Side-chain choices in a minibinder for a PilZ domain-containing protein

The target is a PilZ domain-containing protein from Acidobacteriota.

Target sequence: MDGGQNERRRYTRLSTSGKPYEVAFQIHDRLVTNARLANLSAGGCGLEVQMVDAWDMDAGSVLDNLCIMHPDLPCVPLQGTVVRVLGKVPGKTSGYVLAGLEFTLITPFIQELIQAHVETRCPL

Starting binder sequence: MKKKEFLKLMFKIQKKSLKNEYTIKVFVEQIIEVLKRTSVEDAKLFLEVEKEVLGKNPKLKKYFEEAEKEVEKKEQ

Here is the predicted structure of the unmutated complex.
């Protein structure tokens, strides 16, 4: 019994909050270089993005040249699509949002490296 | 930071890890997929910066030839 639900649970997700996982990306022609990774899986990640940098970020937004900066991961350009944005308040400029991303440009080799990274750090 | 400077930084970081056949393969396969899905203007800039940072690595010669073909496809 494994319909579409197994596909949604395919990838183990590692919490990276408070750890040194910095992220940079482009949204349209704008660069964001001070985002942090809140969680990571082979299929996507959560990003903590400062409110001032997230004003045009909504579900469906495409993040290009997405780079995860960690010594044990390849620093290669990925692409992700925002599937949800939590904590966004119109007019607010302080704080951060949590953007959930699905990776939409990622080769199987990179996914395999991310999966291995996550599995070696995730408790059973 | 400008787009070109960001790309240069990214490739300089990745350059440090391109030491064996596996890491080169991982890099090249992802980069080719990026080029396939990028506009012709962005792909040209990407390839220009990639050649500037990595162009002297002989292990990447075959891959630069493949990347040039991908850009040529976009122009057609």
């Amino acid at each position: 019994m494994d319909g579409g639900q197994n596909e949604r649970r395919r990838y183990t997700r590692l919490s990276t909050s408070g750890k040194p996982y910095e992220v940079a990306f482009q949204i349209h022609d704008r660069l964001v270089t001070n985002a942090r990774l809140a969680n990571l899986s082979a299929g996507g990640c959560g990003l903590e993005v400062q409110m001032v940098d997230a004003w045009d970020m909504d579900a469906g937004s495409v993040l290009d040249n997405l780079c995860i900066m960690h010594p044990d991961l390849p620093c290669v350009p990925l692409q992700g699509t925002v599937v949800r944005v939590l904590g966004k308040v119109p007019g607010k400029t302080s704080g951060y949002v949590l953007a959930g991303l699905e990776f939409t440009l990622i080769t199987p080799f990179i996914q395999e490296l991310i999966q291995a990274h996550v599995e070696t750090r995730c408790p059973l | 930071m400008k787009k070109k400077e960001f790309l240069k930084l990214m490739f300089k970081i990745q350059k440090k890890s391109l030491k064996n056949e596996y890491t080169i393969k991982v890099f090249v396969e992802q980069i080719i997929e990026v080029l396939k899905r990028t506009s012709v203007e962005d792909a040209k800039l990407f390839l220009e910066v990639e050649k500037e940072v990595l162009g002297k690595n002989p292990k990447l010669k075959k891959y630069f030839e493949e990347a040039e073909k991908e850009v040529e496809k976009k122009e057609q």

All structures and effects described here are computed predictions, with no experimental test behind them.

What happens when the binder takes p.Glu29Arg and p.Glu33Gly together? Both glutamates sit in its second helix, Glu29 against target Phe109 and Glu33 against target Thr107. The predicted effect is negative, so the starting sequence remains the working design. The variant cannot be placed reliably on the target. Glycine may loosen the helix, but neither mutation can be blamed alone.

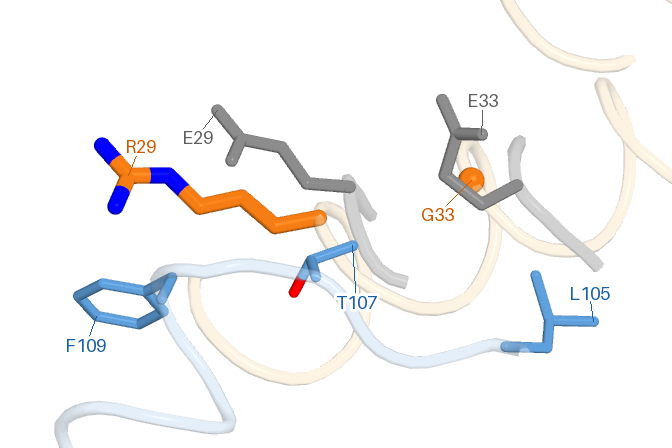
Mutations p.Glu29Arg and p.Glu33Gly, with old side chains in gray, new ones in orange and target Leu105, Thr107 and Phe109 in blue. Dashes in these pictures mark polar contacts in a single prediction; the discussion ignores those that don't recur across predictions.

How does p.Leu7Val fare in the first helix, where the leucine only grazes target Asn65? It is predicted to be harmless, and the working design stays as it is. Valine makes no lasting contact, and nearby binder residues exchange some partners with no net benefit.

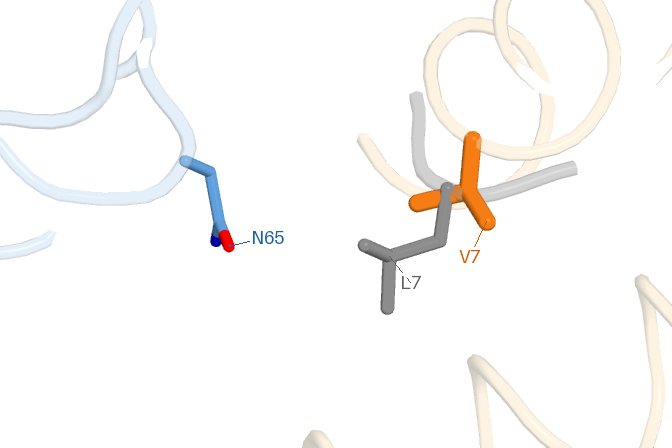
The p.Leu7Val mutation beside target Asn65.

What about pairing p.Met1Leu with p.Val26Met? Met1, at the binder's tip, rests on target Leu31, while Val26 in the second helix meets target Ile110 and Leu113. The predicted effect is neutral, and neither is kept. Leu1 has no stable partner, whereas Met26 adds target Pro74 and Phe109. The changes may cancel, or both may matter little.

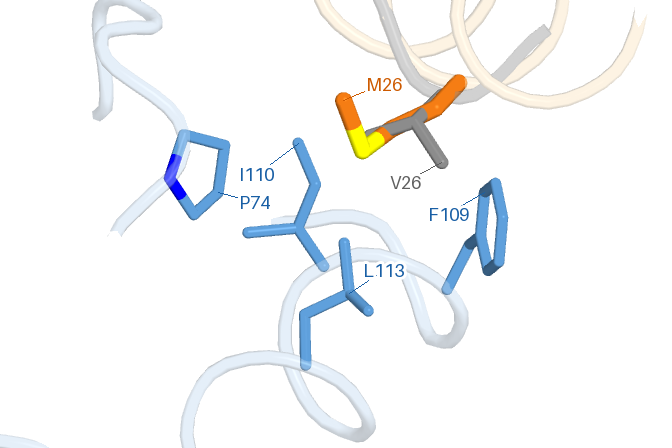
The p.Val26Met mutation among target Pro74, Phe109, Ile110 and Leu113.

Does p.Arg37Lys matter, given that this second-helix arginine lies against target Leu105? Neither gain nor loss is predicted, so arginine stays. Lysine reaches the same leucine, suggesting that either long, positively charged side chain can serve.

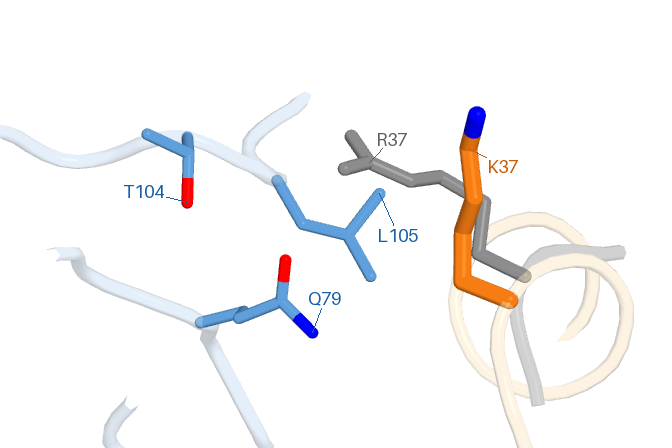
The p.Arg37Lys mutation near target Gln79, Thr104 and Leu105.

What does p.Glu29Phe do where the binder's glutamate leans on target Phe109? The prediction is essentially unchanged, and the variant is set aside. The new ring meets the same target residue, so an aromatic pairing seems to offer no more than the carbon stem of glutamate.

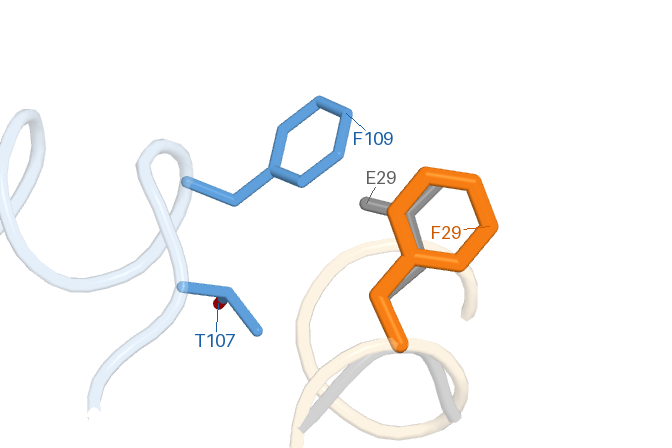
The p.Glu29Phe mutation with target Thr107 and Phe109.

And p.Phe27Val, which replaces a second-helix ring that scarcely reaches target Val76? This brings a large predicted gain and enters the working design. Valine settles against Val76, while binder Ile13 picks up target Met69 and binder Val26 picks up target Phe109. A compact side chain probably lets both helices seat more closely.

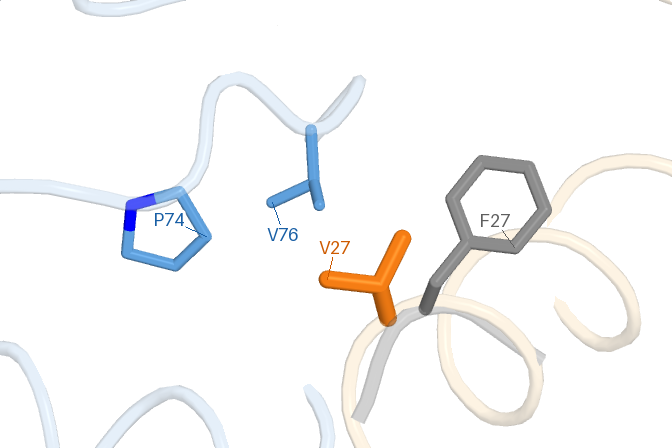
The p.Phe27Val mutation facing target Pro74 and Val76.

What follows from p.Glu33Asp, which shortens the binder side chain resting on target Thr107? It is predicted to be harmful, and glutamate is retained. Aspartate only brushes target Leu105 and Thr107. Since the charge is the same, the likely costs are shorter reach and aspartate's poorer fit in helices.

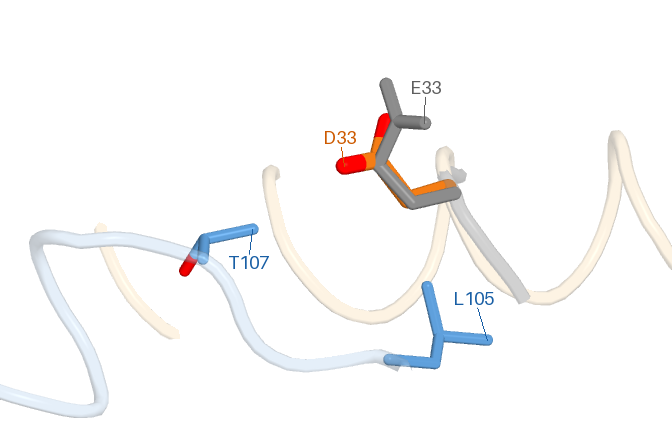
The p.Glu33Asp mutation alongside target Leu105 and Thr107.

How does the second helix take p.Tyr22Met, where tyrosine lies on target Leu113? The predicted effect is neutral, leaving tyrosine in place. Methionine finds no consistent partner, which suggests that the ring's contact contributes little in this design.

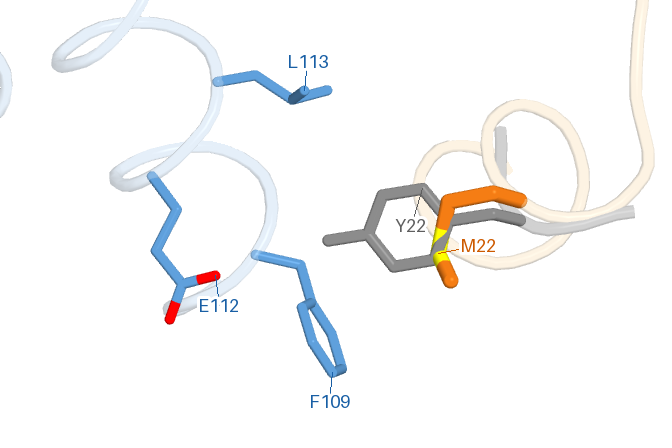
The p.Tyr22Met mutation near target Phe109, Glu112 and Leu113.

What if p.Ile31Asn puts a polar amide in the second helix, where isoleucine presses on target Pro77? The predicted effect is positive, and the mutation is carried forward. Asparagine hardly meets Pro77, and binder Gln14 stops packing against target Cys75. These thinner contacts do not explain the gain.

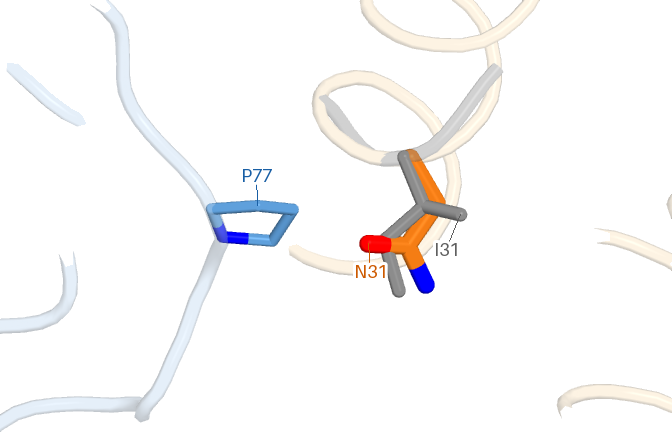
The p.Ile31Asn mutation next to target Pro77.

What comes of p.Gln30Val, next door in the same helix? The glutamine nestles among target Val76, Leu78, Thr107 and Ile110, and hydrogen-bonds to the target backbone at Pro77, Leu105 and Thr107. The result is a large predicted loss, so glutamine stays. No dependable binding arrangement emerges for the variant. Valine's short hydrocarbon side chain cannot form hydrogen bonds, so the mutation probably removes a central anchor.

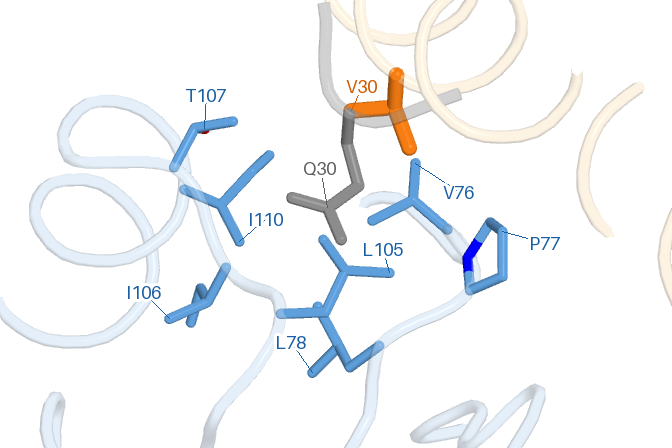
The p.Gln30Val mutation amid target Val76, Pro77, Leu78, Leu105, Thr107 and Ile110.

How do p.Lys3Leu and p.Val26Ala perform together? In the working design, first-helix Lys3 skims target Gln26, and binder Val26 touches target Phe109 and Ile110. The pair is predicted to be helpful, and both are adopted. Leu3 makes glancing contact with target Gln26, Leu31 and Asn65, while Ala26 keeps Phe109. Binder Ser17, Gln14 and Tyr22 gain packing on target Pro74, Cys75 and Phe109 respectively, though some contacts elsewhere lapse. Small, helix-friendly alanine may allow a closer approach, but its share cannot be separated from leucine's.

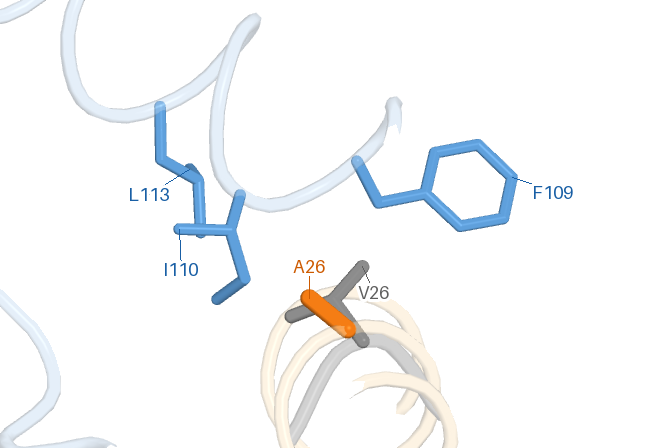
The p.Val26Ala mutation opposite target Phe109, Ile110 and Leu113.

What is the effect of p.Met10Trp, where the first helix lays methionine across target Cys67 and Pro77? The predicted effect is strongly negative, and the variant is dropped. Tryptophan keeps both partners and adds target Cys75 and Val76, yet binder Phe6, Ser17 and Gln30 lose target Cys67, Pro74 and Leu78 respectively. The bulky ring appears to win its contacts by shifting the surrounding interface.

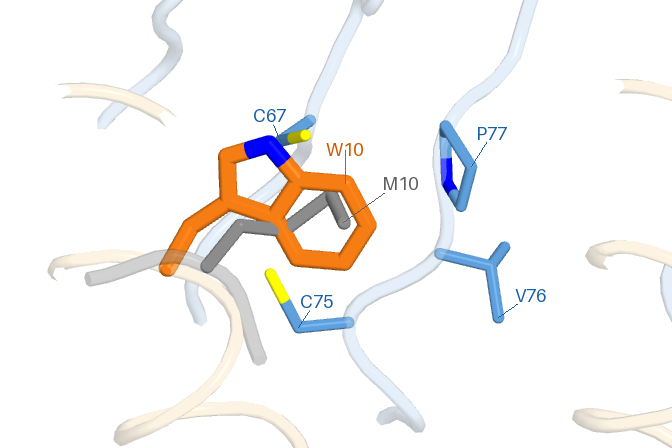
The p.Met10Trp mutation with target Cys67, Cys75, Val76 and Pro77.

How does p.Val27Leu compare with the valine now sitting on target Val76? A loss is predicted, so valine holds its place. Leucine still meets Val76, but binder Ser17 leaves target Pro74, binder Glu29 leaves target Phe109, and binder Tyr22 loses a hydrogen bond to target Glu112. Like phenylalanine, leucine branches farther from the backbone than valine, and that bulk may nudge the helices out of position.

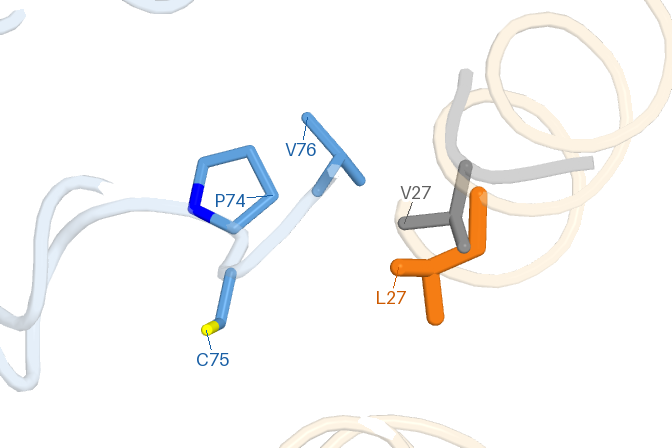
The p.Val27Leu mutation beside target Pro74, Cys75 and Val76.

Does p.Glu29Leu change anything where the binder's glutamate meets target Phe109? It is predicted to be harmless, without earning a place in the working design. Leucine keeps the contact, as phenylalanine did, so this position seems to accept quite different side chains.

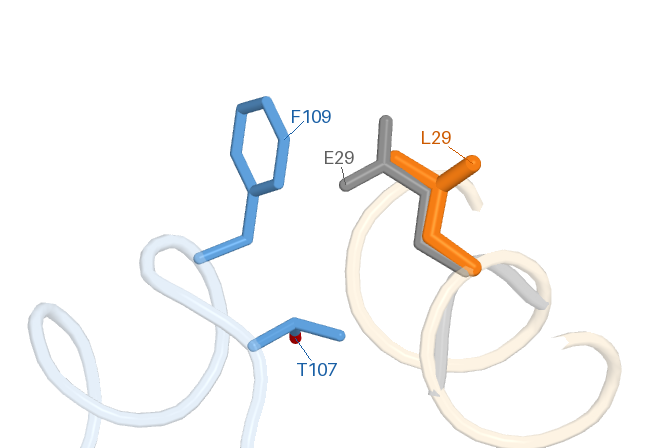
The p.Glu29Leu mutation near target Thr107 and Phe109.

What happens with p.Leu3Phe and p.Ser17Leu, at opposite ends of the first helix? Leu3 lightly touches target Gln26, Leu31 and Asn65, and Ser17 sits against target Pro74. Together they give a predicted loss, and neither is taken up. Phe3 lies more fully on Gln26 and Asn65, and Leu17 retains Pro74. The contacts reveal neither the cause nor which mutation is responsible.

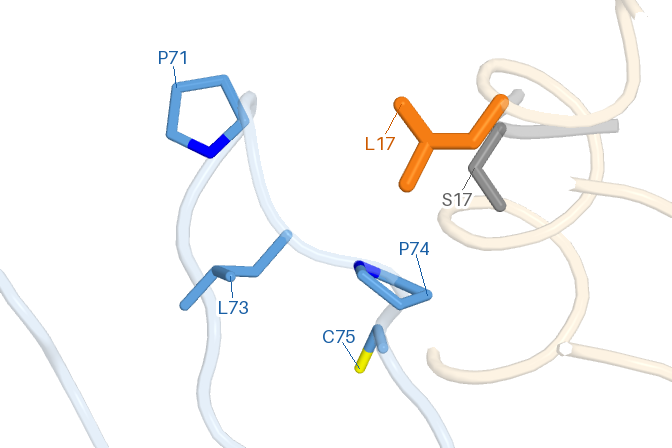
The p.Ser17Leu mutation by target Pro71, Leu73, Pro74 and Cys75.

What about p.Val34Asp, where a second-helix valine spans target Pro77 and Leu105? The mutation is predicted to be harmful and is left behind. Aspartate holds Pro77 but loses Leu105. Placing a charge against these nonpolar residues probably costs it favorable interactions with water and returns little.

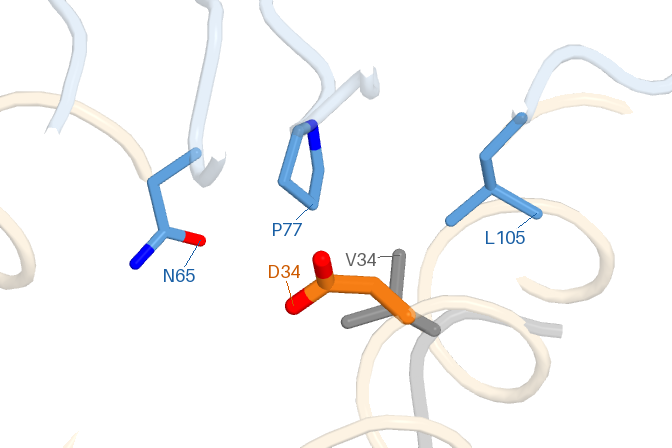
The p.Val34Asp mutation with target Asn65, Pro77 and Leu105.

Where does p.Val27Ile stand against the valine that contacts target Val76? The predicted effect is neutral, and valine remains. Isoleucine keeps Val76 and also reaches target Pro74. Both side chains branch at the beta carbon, right beside the backbone, which may explain why isoleucine is tolerated while the equally large leucine does worse.

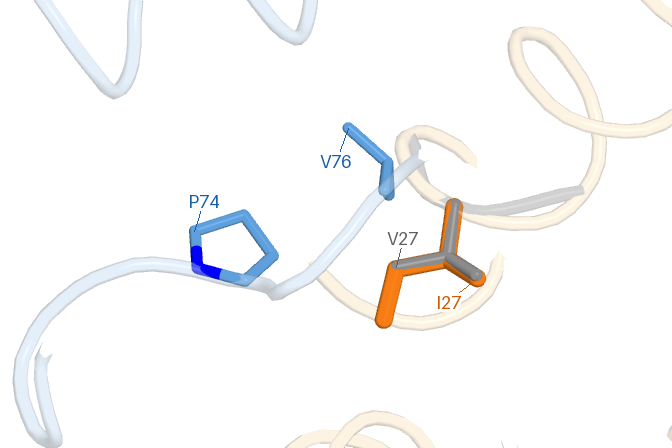
The p.Val27Ile mutation facing target Pro74 and Val76.

The best design overall carries p.Lys3Leu, p.Val26Ala, p.Phe27Val and p.Ile31Asn. It shows a large predicted gain over the start, and its interface is modelled with confidence.

Final binder sequence: MKLKEFLKLMFKIQKKSLKNEYTIKAVVEQNIEVLKRTSVEDAKLFLEVEKEVLGKNPKLKKYFEEAEKEVEKKEQ

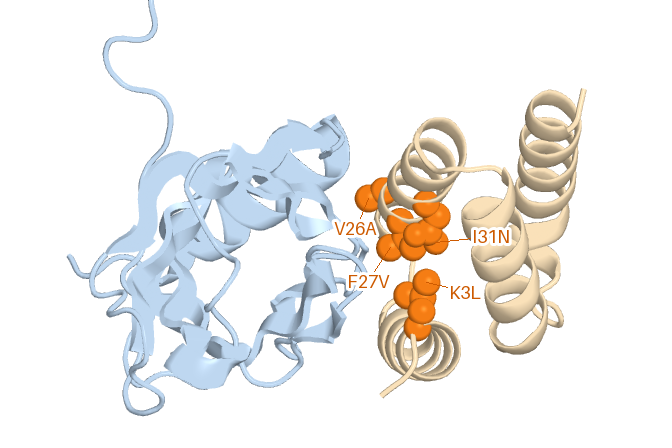
The whole final complex, with the target in pale blue, the binder in pale orange and side chains that differ from the start as orange spheres.

The predictions favor a binder anchored by glutamine at position 30, whose amide can hydrogen-bond to the target backbone at Pro77, Leu105 and Thr107. Around it, they favor valine or isoleucine at 27 against target Val76, nonpolar valine at 34 across target Pro77 and Leu105, and glutamate over aspartate at 33 beside target Thr107. In the first helix, flexible Met10 suits the surface formed by target Cys67 and Pro77. Binder Phe6, Ile13 and Gln14 extend the modelled interface, as does Phe46 in the third helix, though none of them is varied here.

Asparagine is preferred to isoleucine at binder position 31 for unclear reasons, and Leu3 with Ala26 is supported only as a pair. Positions 7, 22, 29 and 37 tolerate the single mutations tried. The predictions argue against removing the amide at 30, putting tryptophan at 10, using leucine or phenylalanine at 27, or placing aspartate at 33 or 34. They also disfavor Arg29 with Gly33, and Phe3 with Leu17. On this target, a side chain's shape and fit appear to count for more than how many residues it touches.